Substitutions in an antibody Fv against a YCII-related protein

The target was a YCII-related domain-containing protein from Actinomycetes.

Target sequence: MTARFAYFYLMGADTARIRSSARAHAEHWRTLALADYLGGPFGDRSGGLITFRADDVRDAERMVASDPFFLEGLLDSWTLKEWAVDGAPG

Starting Fv, numbered sequentially along each chain: VH: QVQLVQSGAEVKKPGSSVKVSCKTSGGTSLLYFVNWVRQAPGQGPEWMGRVNILVDYANYAQKFQGRITITADKSTSTAYMELSSLTSEDTAIYYCARFGNTSRSGSLAYWGQGTLVTVSS VL: QSVLTQPPSASGTPGQRVTISCSGSSSNIGNYPVNWYQHLPGTAPKLLMSSNNNRPSGVPARFSGSKSGTSASLAISGLRSEDEADYYCASRENNRVILVFGGGTKLTVL

A model of the two together, with the target as the first chain:
């Protein structure tokens, strides 16, 4: 049984490099085709929330570590947590 | 607790290369970078680059672009920094270091013991 | 030249307050937190202050930090002989991947 993860991130100040990497960031997560995927930027574009299923924390960490935003130092902060969803449909 | 253990001191001739290792252990997350910083005698520290252990992805300081290669082996949790075309100006103590929590502050909380590289003819 | 500017030396007597300055630009200190390291020869650098004014566990309360605009300051109150060391400021630069350092300040306790 896979576990659920929540990845919360805030964007840094390098707007030019963020704009040039945004498509690659979106493509990274799209091509992973993760189960129970729900993700996107916040309404004010200050960052984003991505939730998904993965086999374990190591696997979830690898997915985040391969994100162009993470690799190129474009984030102000991030948090990745396994998420025990109350009342999850299963 | 996070620990970084580096390979031993080296004496090199001008024009050669050096490869320093940094084995990291401890901690609960693998979502981090190993940074390389050197300090030559009488000078301040100098950031050289970093690598993410999980995906073996590196970033380099412009000054070293073209003669530095930083790699990682996730199976041994070891990062490597190789510097080529050495000159006497590359004589320094080379450190690996990691951030303490999220990378927001940019604070290097964990340091290896340092590796002295001496370049002399 | 180091990217961040520090005085090469500072001094004080036991019990005094000493400050060490660090000057940068909008591409580093102006937009990113300042960190401070204490360095004793023969040992690895030690993180002394993070995020401008945050004291890591084990660092005495007599160490404090501040930042204004593109400048930062480390203050040591109640100076002690064991504070004799090299002190370096550091910050991120433009793209957050790069770290930049000061040239260091050698603190002598007279």
């Amino acid at each position: 049984m896979t576990a659920r993860f929540a990845y919360f991130y805030l964007m840094g100040a390098d707007t030019a490099r963020i704009r040039s990497s945004a498509r690659a960031h979106a493509e990274h997560w799209r091509t992973l085709a993760l189960a129970d995927y729900l993700g996107g930027p916040f309404g004010d574009r200050s960052g984003g929330l991505i939730t998904f299923r993965a086999d374990d924390v190591r696997d979830a960490e690898r997915m985040v570590a391969s994100d162009p935003f993470f690799l190129e130092g474009l984030l102000d902060s991030w948090t990745l947590k396994e998420w025990a969803v109350d009342g999850a449909p299963g | 607790q996070v620990q970084l253990v580096q390979s031993g001191a080296e004496v090199k001739k001008p024009g050669s290369s050096v490869k320093v290792s940094c084995k990291t252990s401890g901690g609960t997350s693998l979502l981090y970078f190993v940074n390389w910083v050197r300090q030559a005698p009488g000078q301040g520290p100098e950031w050289m680059g970093r690598v993410n252990i999980l995906v073996d992805y590196a970033n380099y300081a412009q000054k070293f672009q073209g003669r530095i290669t930083i790699t990682a082996d996730k199976s041994t949790s070891t990062a490597y920094m190789e510097l080529s075309s050495l000159t006497s100006e590359d004589t320094a103590i080379y450190y690996c270091a990691r951030f303490g929590n999220t990378s927001r502050s940019g604070s290097l909380a964990y340091w290896g013991q340092g590796t002295l590289v001496t370049v002399s003819s | 030249q180091s990217v961040l500017t520090q005085p090469p030396s500072a001094s004080g007597t036991p019990g005094q307050r000493v400050t060490i300055s660090c000057s940068g630009s909008s591409s580093n200190i102006g937009n990113y937190p300042v960190n401070w390291y204490q360095h004793l020869p023969g040992t690895a650098p030690k993180l002394l202050m993070s995020s401008n004014n945050n004291r890591p566990s084990g660092v005495p309360a007599r160490f404090s930090g501040s930042k204004s605009g593109t400048s930062a300051s480390l203050a040591i109150s109640g100076l002690r002989s064991e504070d004799e060391a090299d002190y370096y400021c550091a910050s991120r630069e433009n793209n957050r991947v790069i770290l930049v350092f000061g040239g260091g300040t050698k603190l002598t306790v007279l």

All structures and outcomes here were predicted by models, and none was checked in the lab.

The first candidate changed heavy-chain phenylalanine 99 to threonine in CDR-H3, and predicted binding was stronger than for the starting Fv. Neither residue held a steady target contact, so the effect was probably indirect. Heavy-chain Leu31 gained contacts with target Trp78 and Leu80, while light-chain Arg96 lost its salt bridge to target Asp76. This became the template, the design to build on and compare against.

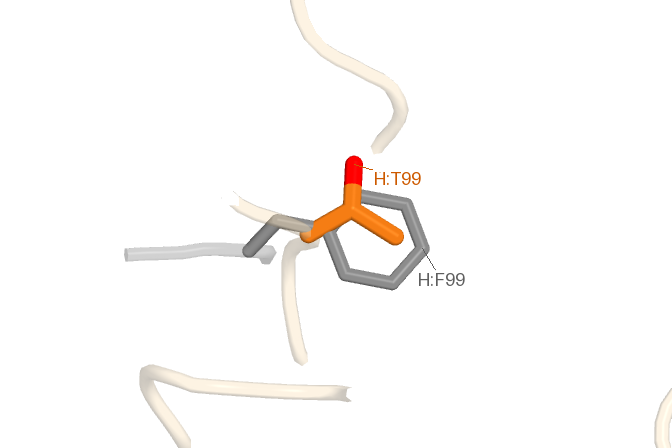
Heavy-chain phenylalanine 99 (gray) to threonine (orange), with no target residue (otherwise blue) near enough to draw. These views use one predicted model apiece and draw its polar contacts as dashes; only those that persist from model to model count as bonds in the text.

Changing heavy-chain asparagine 52 to arginine, tyrosine 57 to phenylalanine and asparagine 59 to histidine made predicted binding far weaker. These CDR-H2 positions had lain beside target Ala65, Phe70 and Leu71. Arginine may have suited that nonpolar patch poorly, but the complex could not be modelled reliably and the cause stayed open.

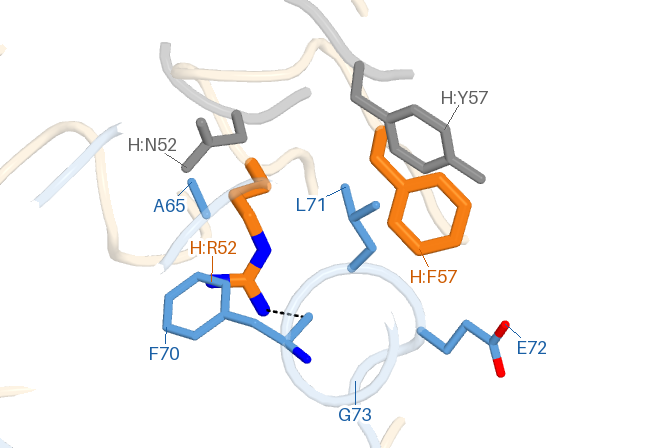
Heavy-chain asparagine 52 to arginine and tyrosine 57 to phenylalanine, near target Ala65, Phe70 and Leu71.

With heavy-chain serine 105 changed to leucine in CDR-H3, predicted binding was about the same. Neither side chain engaged the target steadily, and serine stayed.

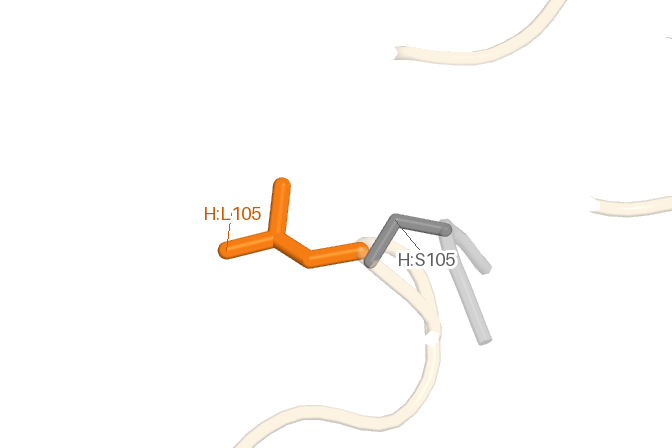
Heavy-chain serine 105 to leucine, with no target residue near enough to draw.

Switching heavy-chain tyrosine 57 to methionine weakened predicted binding. Both rested against target Leu71, so the contacts offered little explanation, though a rigid ring may have covered that leucine better than a flexible chain.

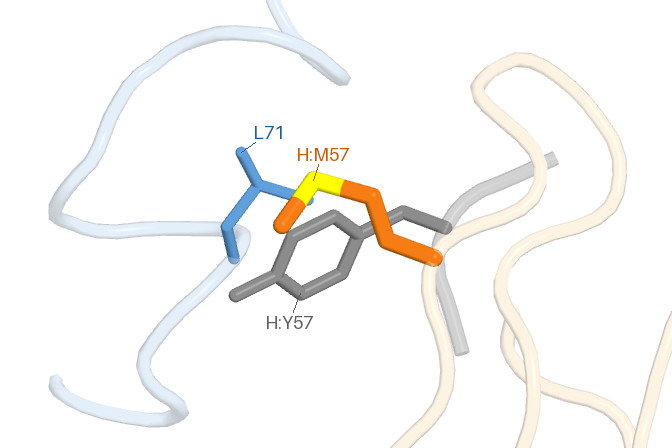
Heavy-chain tyrosine 57 to methionine, beside target Leu71.

The next candidate combined heavy-chain asparagine 52 to alanine, heavy-chain arginine 104 to lysine and light-chain asparagine 31 to serine, giving stronger predicted binding and a new template. Ala52 only grazed target Leu71, Lys104 lacked the arginine's salt bridge to target Asp76, and Ser31 in CDR-L1 had no steady partner. The contacts did not explain the gain.

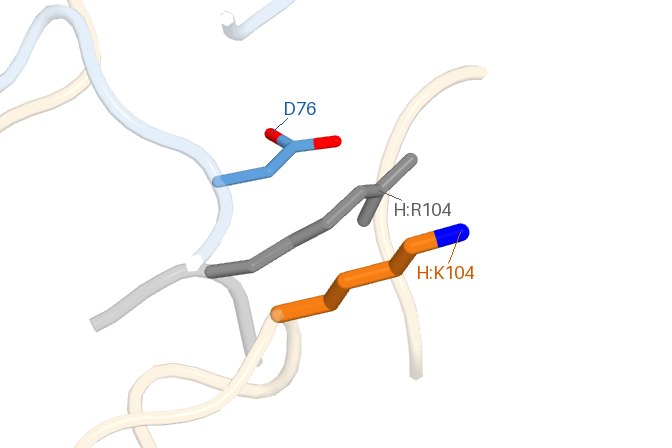
Heavy-chain arginine 104 to lysine near target Asp76, with the old binder overlaid on the new pose.

Changing heavy-chain tyrosine 57 to histidine left predicted binding essentially unchanged. Histidine also lay against target Leu71, consistent with a polar ring serving here. The template kept tyrosine.

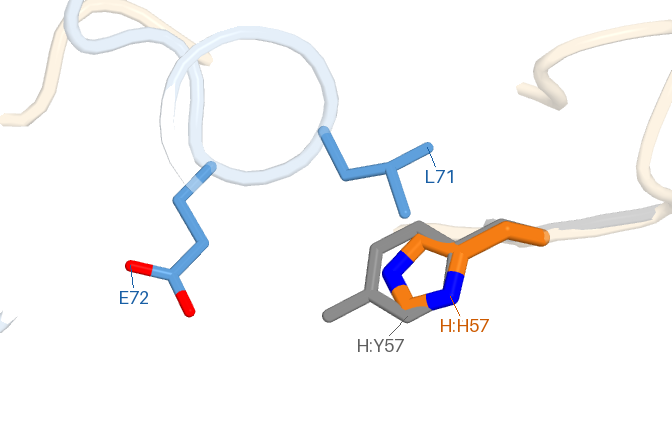
Heavy-chain tyrosine 57 to histidine, beside target Leu71 and Glu72.

Pairing heavy-chain leucine 31 to valine with heavy-chain leucine 54 to tryptophan gave much weaker predicted binding. Leu31 in CDR-H1 had nestled among target Glu61, Val64, Ala65, Phe70, Trp78 and Leu80, and the shorter valine no longer reached Val64 or Leu80. Leu54 in CDR-H2 had covered target Glu61, Arg62 and Ala65, whereas tryptophan kept only Arg62. Either loss of fit could have been responsible.

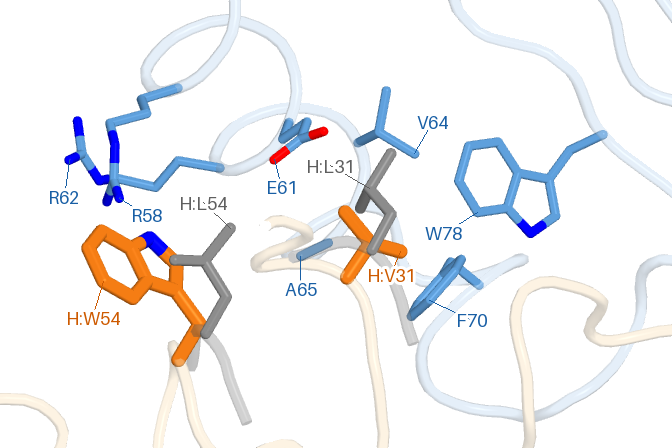
Heavy-chain leucine 31 to valine and leucine 54 to tryptophan, among target Glu61, Arg62, Val64, Ala65, Phe70 and Trp78.

In the light chain, tyrosine 32 to leucine plus arginine 92 to lysine made little difference to predicted binding. Leu32 brushed target Ala13, where tyrosine had no steady contact. Lys92 kept the arginine's hydrogen bond to the target backbone at Gly73 but not at Leu75. Neither substitution was kept.

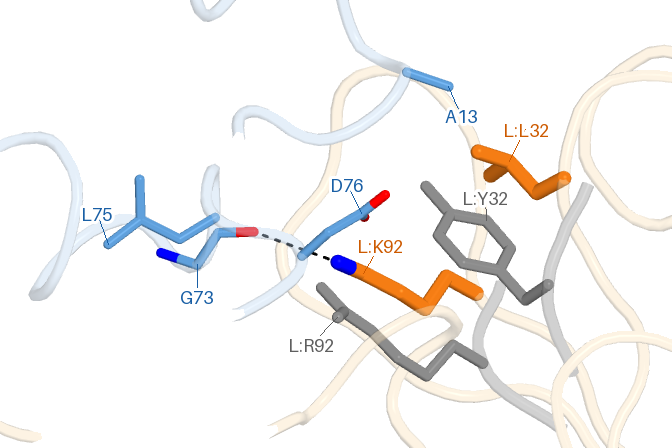
Light-chain arginine 92 to lysine and tyrosine 32 to leucine, near target Ala13, Gly73 and Leu75.

When heavy-chain threonine 102 went to glutamate, predicted binding became stronger. This CDR-H3 threonine had only skimmed target Ser77 and Trp78. Glutamate leaned on target Thr79 and formed a salt bridge with target Lys81, suggesting that its reach and negative charge suited this spot. It joined the template.

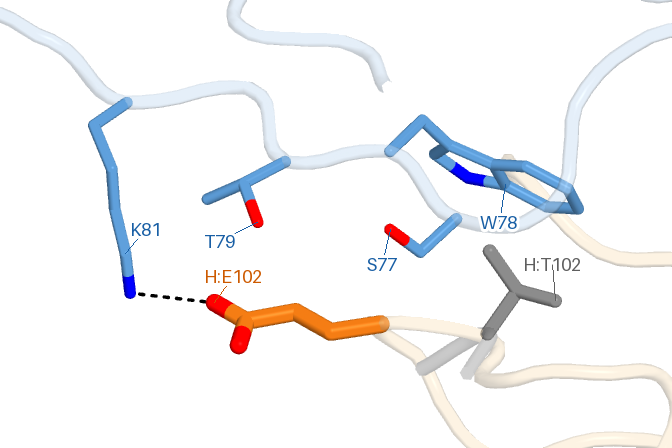
Heavy-chain threonine 102 to glutamate, with target Ser77, Trp78, Thr79 and Lys81.

Heavy-chain leucine 54 to tyrosine, together with heavy-chain glutamate 102 to phenylalanine, sharply weakened predicted binding. Tyr54 hydrogen-bonded to target Arg62 but, like tryptophan, gave up Glu61 and Ala65. Phe102 lay against target Trp78 and Thr79 without the salt bridge to Lys81. Both substitutions plausibly contributed.

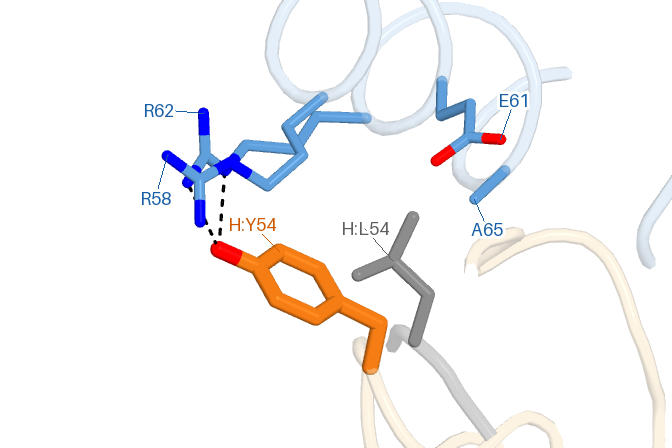
Heavy-chain leucine 54 to tyrosine, near target Arg58, Glu61, Arg62 and Ala65.

In CDR-H1, changing heavy-chain serine 29 to proline and phenylalanine 33 to glycine left predicted binding far weaker. Ser29 had hydrogen-bonded to target Glu61, and Phe33 had met target Phe70 and Trp78. No dependable binding mode emerged, but proline cannot donate a hydrogen bond, glycine offers no ring, and either might have distorted the loop.

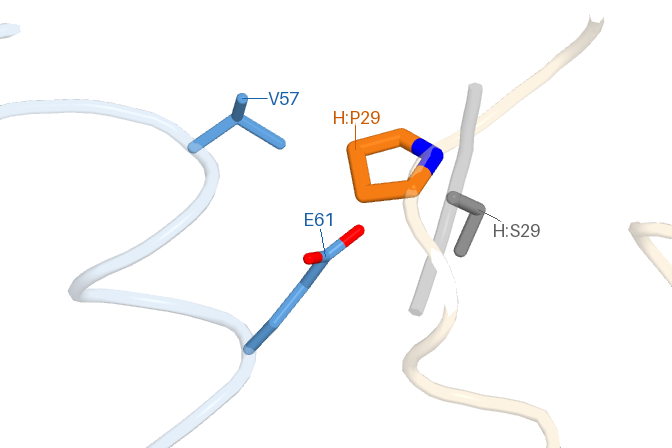
Heavy-chain serine 29 to proline, near target Val57 and Glu61.

Another candidate changed heavy-chain leucine 30 to serine and serine 103 to glycine, and predicted binding was stronger. Position 30 traded contact with target Arg58 for a backbone hydrogen bond to target Glu61. Position 103 went from resting on target Trp78 to pairing with it backbone to backbone, and heavy-chain Lys104 gained a salt bridge to target Asp76. Glycine may have let CDR-H3 settle along the strand, though its effect was not isolated. Both substitutions entered the template.

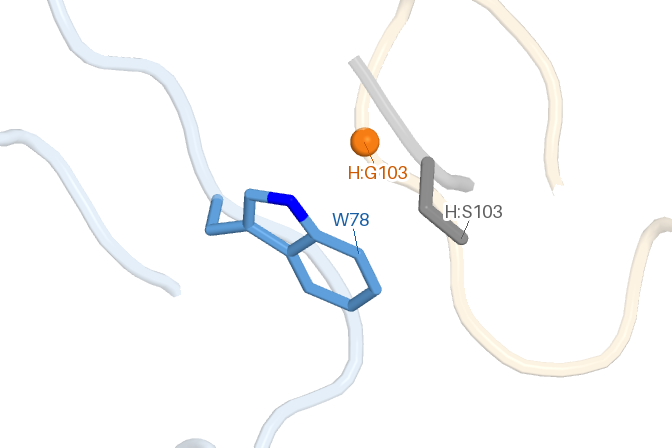
Heavy-chain serine 103 to glycine, beside target Trp78.

Taking heavy-chain tyrosine 57 to tryptophan produced weaker predicted binding. In this template, tyrosine touched target Leu71 and Glu72 and hydrogen-bonded to the latter, while tryptophan retained only Leu71. Alongside methionine and histidine, this suggested a preference for a single polar ring.

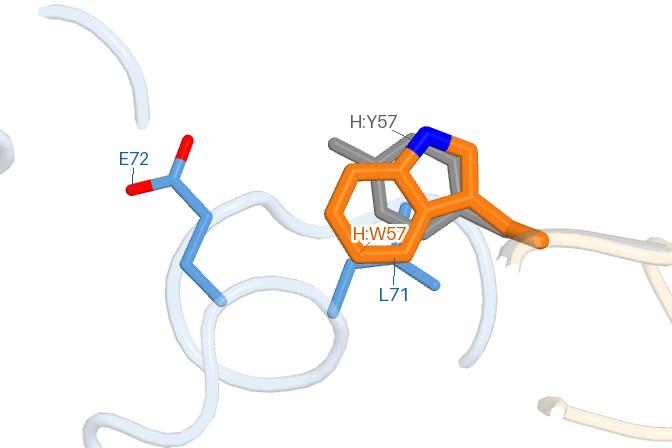
Heavy-chain tyrosine 57 to tryptophan, beside target Leu71 and Glu72.

In CDR-L3, light-chain asparagine 94 to phenylalanine and isoleucine 98 to alanine together strengthened predicted binding. Phe94 lay across target Ala13 and Asp14, which asparagine had hardly reached, and light-chain Tyr32 gained hydrogen bonds to that aspartate. Better coverage of this target loop may have helped, though position 98, without steady contacts before or after, could have acted indirectly. The pair was carried forward.

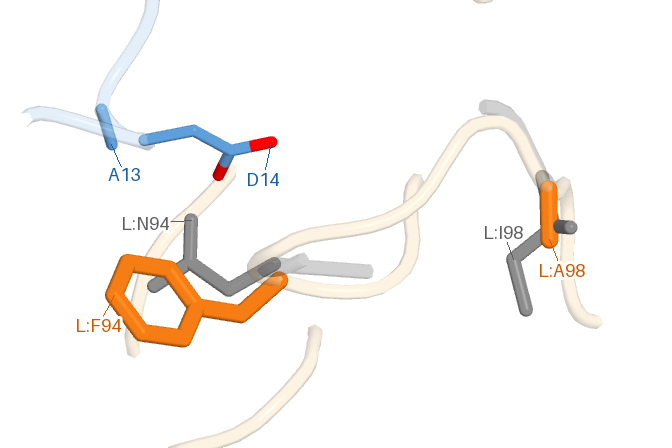
Light-chain asparagine 94 to phenylalanine and isoleucine 98 to alanine, with target Ala13 and Asp14.

With heavy-chain phenylalanine 33 to aspartate, heavy-chain asparagine 59 to isoleucine and light-chain valine 97 to arginine, predicted binding was much weaker. Asp33 lost nearly all the contact with target Phe70 and Trp78, while Ile59 met target Glu72 more closely. Arg97 made a salt bridge with that glutamate, which valine had simply touched, but sat against the like charge of target Arg17. Lost aromatic packing and repulsion were both plausible causes.

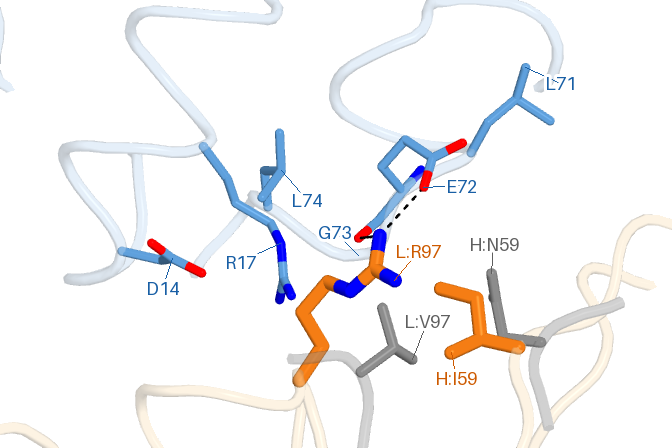
Light-chain valine 97 to arginine and heavy-chain asparagine 59 to isoleucine, near target Arg17, Leu71 and Glu72.

Changing heavy-chain leucine 31 to histidine, valine 55 to histidine and asparagine 59 to serine greatly weakened predicted binding. Leu31 had filled its largely hydrophobic pocket, Val55 had rested on target Ala65, and Asn59 had been peripheral. Polar rings probably fitted the first two sites badly, but the modelled complex was too uncertain to show it.

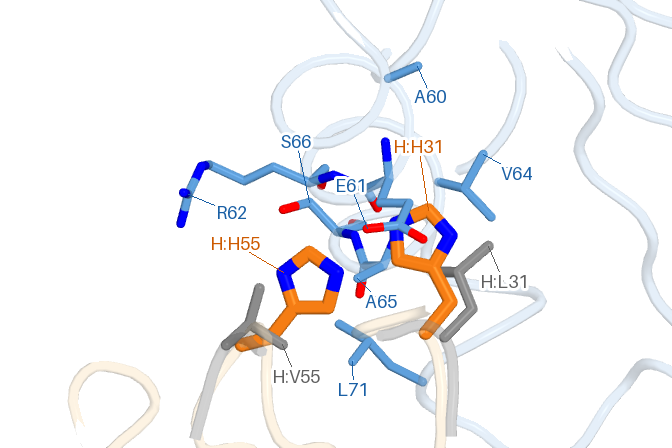
Heavy-chain leucine 31 and valine 55, each to histidine, overlaid on the earlier pose near target Glu61, Val64 and Ala65.

Light-chain arginine 92 to tryptophan, on its own, gave far weaker predicted binding. Despite lying near target Arg17, the arginine had formed a salt bridge with target Asp14 and hydrogen bonds to the target backbone at Gly73 and Leu75. Tryptophan merely grazed Gly73, and heavy-chain Arg50 and Tyr57 also lost their hydrogen bonds to the target. Since lysine had been tolerated in an earlier pair, the position seemed to favor a flexible, positive hydrogen-bond donor.

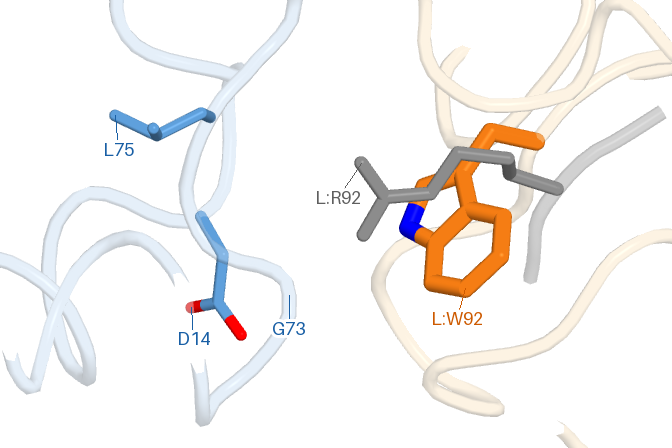
Light-chain arginine 92 to tryptophan, near target Asp14, Gly73 and Leu75.

The best design overall carried heavy-chain Ser30, Ala52, Thr99, Glu102, Gly103 and Lys104 with light-chain Ser31, Phe94 and Ala98. Its predicted binding was far stronger than the starting Fv's, and its interface was modelled with confidence.

Final Fv: VH: QVQLVQSGAEVKKPGSSVKVSCKTSGGTSSLYFVNWVRQAPGQGPEWMGRVAILVDYANYAQKFQGRITITADKSTSTAYMELSSLTSEDTAIYYCARTGNEGKSGSLAYWGQGTLVTVSS VL: QSVLTQPPSASGTPGQRVTISCSGSSSNIGSYPVNWYQHLPGTAPKLLMSSNNNRPSGVPARFSGSKSGTSASLAISGLRSEDEADYYCASREFNRVALVFGGGTKLTVL

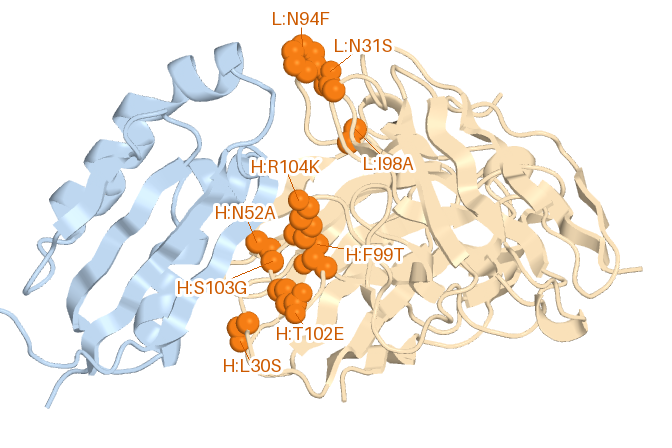
The final complex, with the target pale blue, the binder pale orange and the substituted side chains as orange spheres.

The predictions favored a hydrophobic center of heavy-chain Leu31, Phe33, Leu54 and Val55 over the target patch around Ala65, Phe70 and Trp78. Beside it they favored a single polar ring at heavy-chain 57, and hydrogen bonds from heavy-chain 29 and 30 to target Glu61. Along the target strand, the preferred CDR-H3 had an acid at 102 for target Lys81, glycine at 103 against Trp78 and lysine at 104 near Asp76. The preferred light chain had a positive donor at 92 and, less certainly, an aromatic at 94 over target Ala13 and Asp14.

The clearest things to avoid were tryptophan at light-chain 92 and methionine or tryptophan at heavy-chain 57. Combined substitutions also argued, more tentatively, against shrinking the hydrophobic center or making it polar, placing bulky aromatics at heavy-chain 54, and adding positive charge beside target Arg17.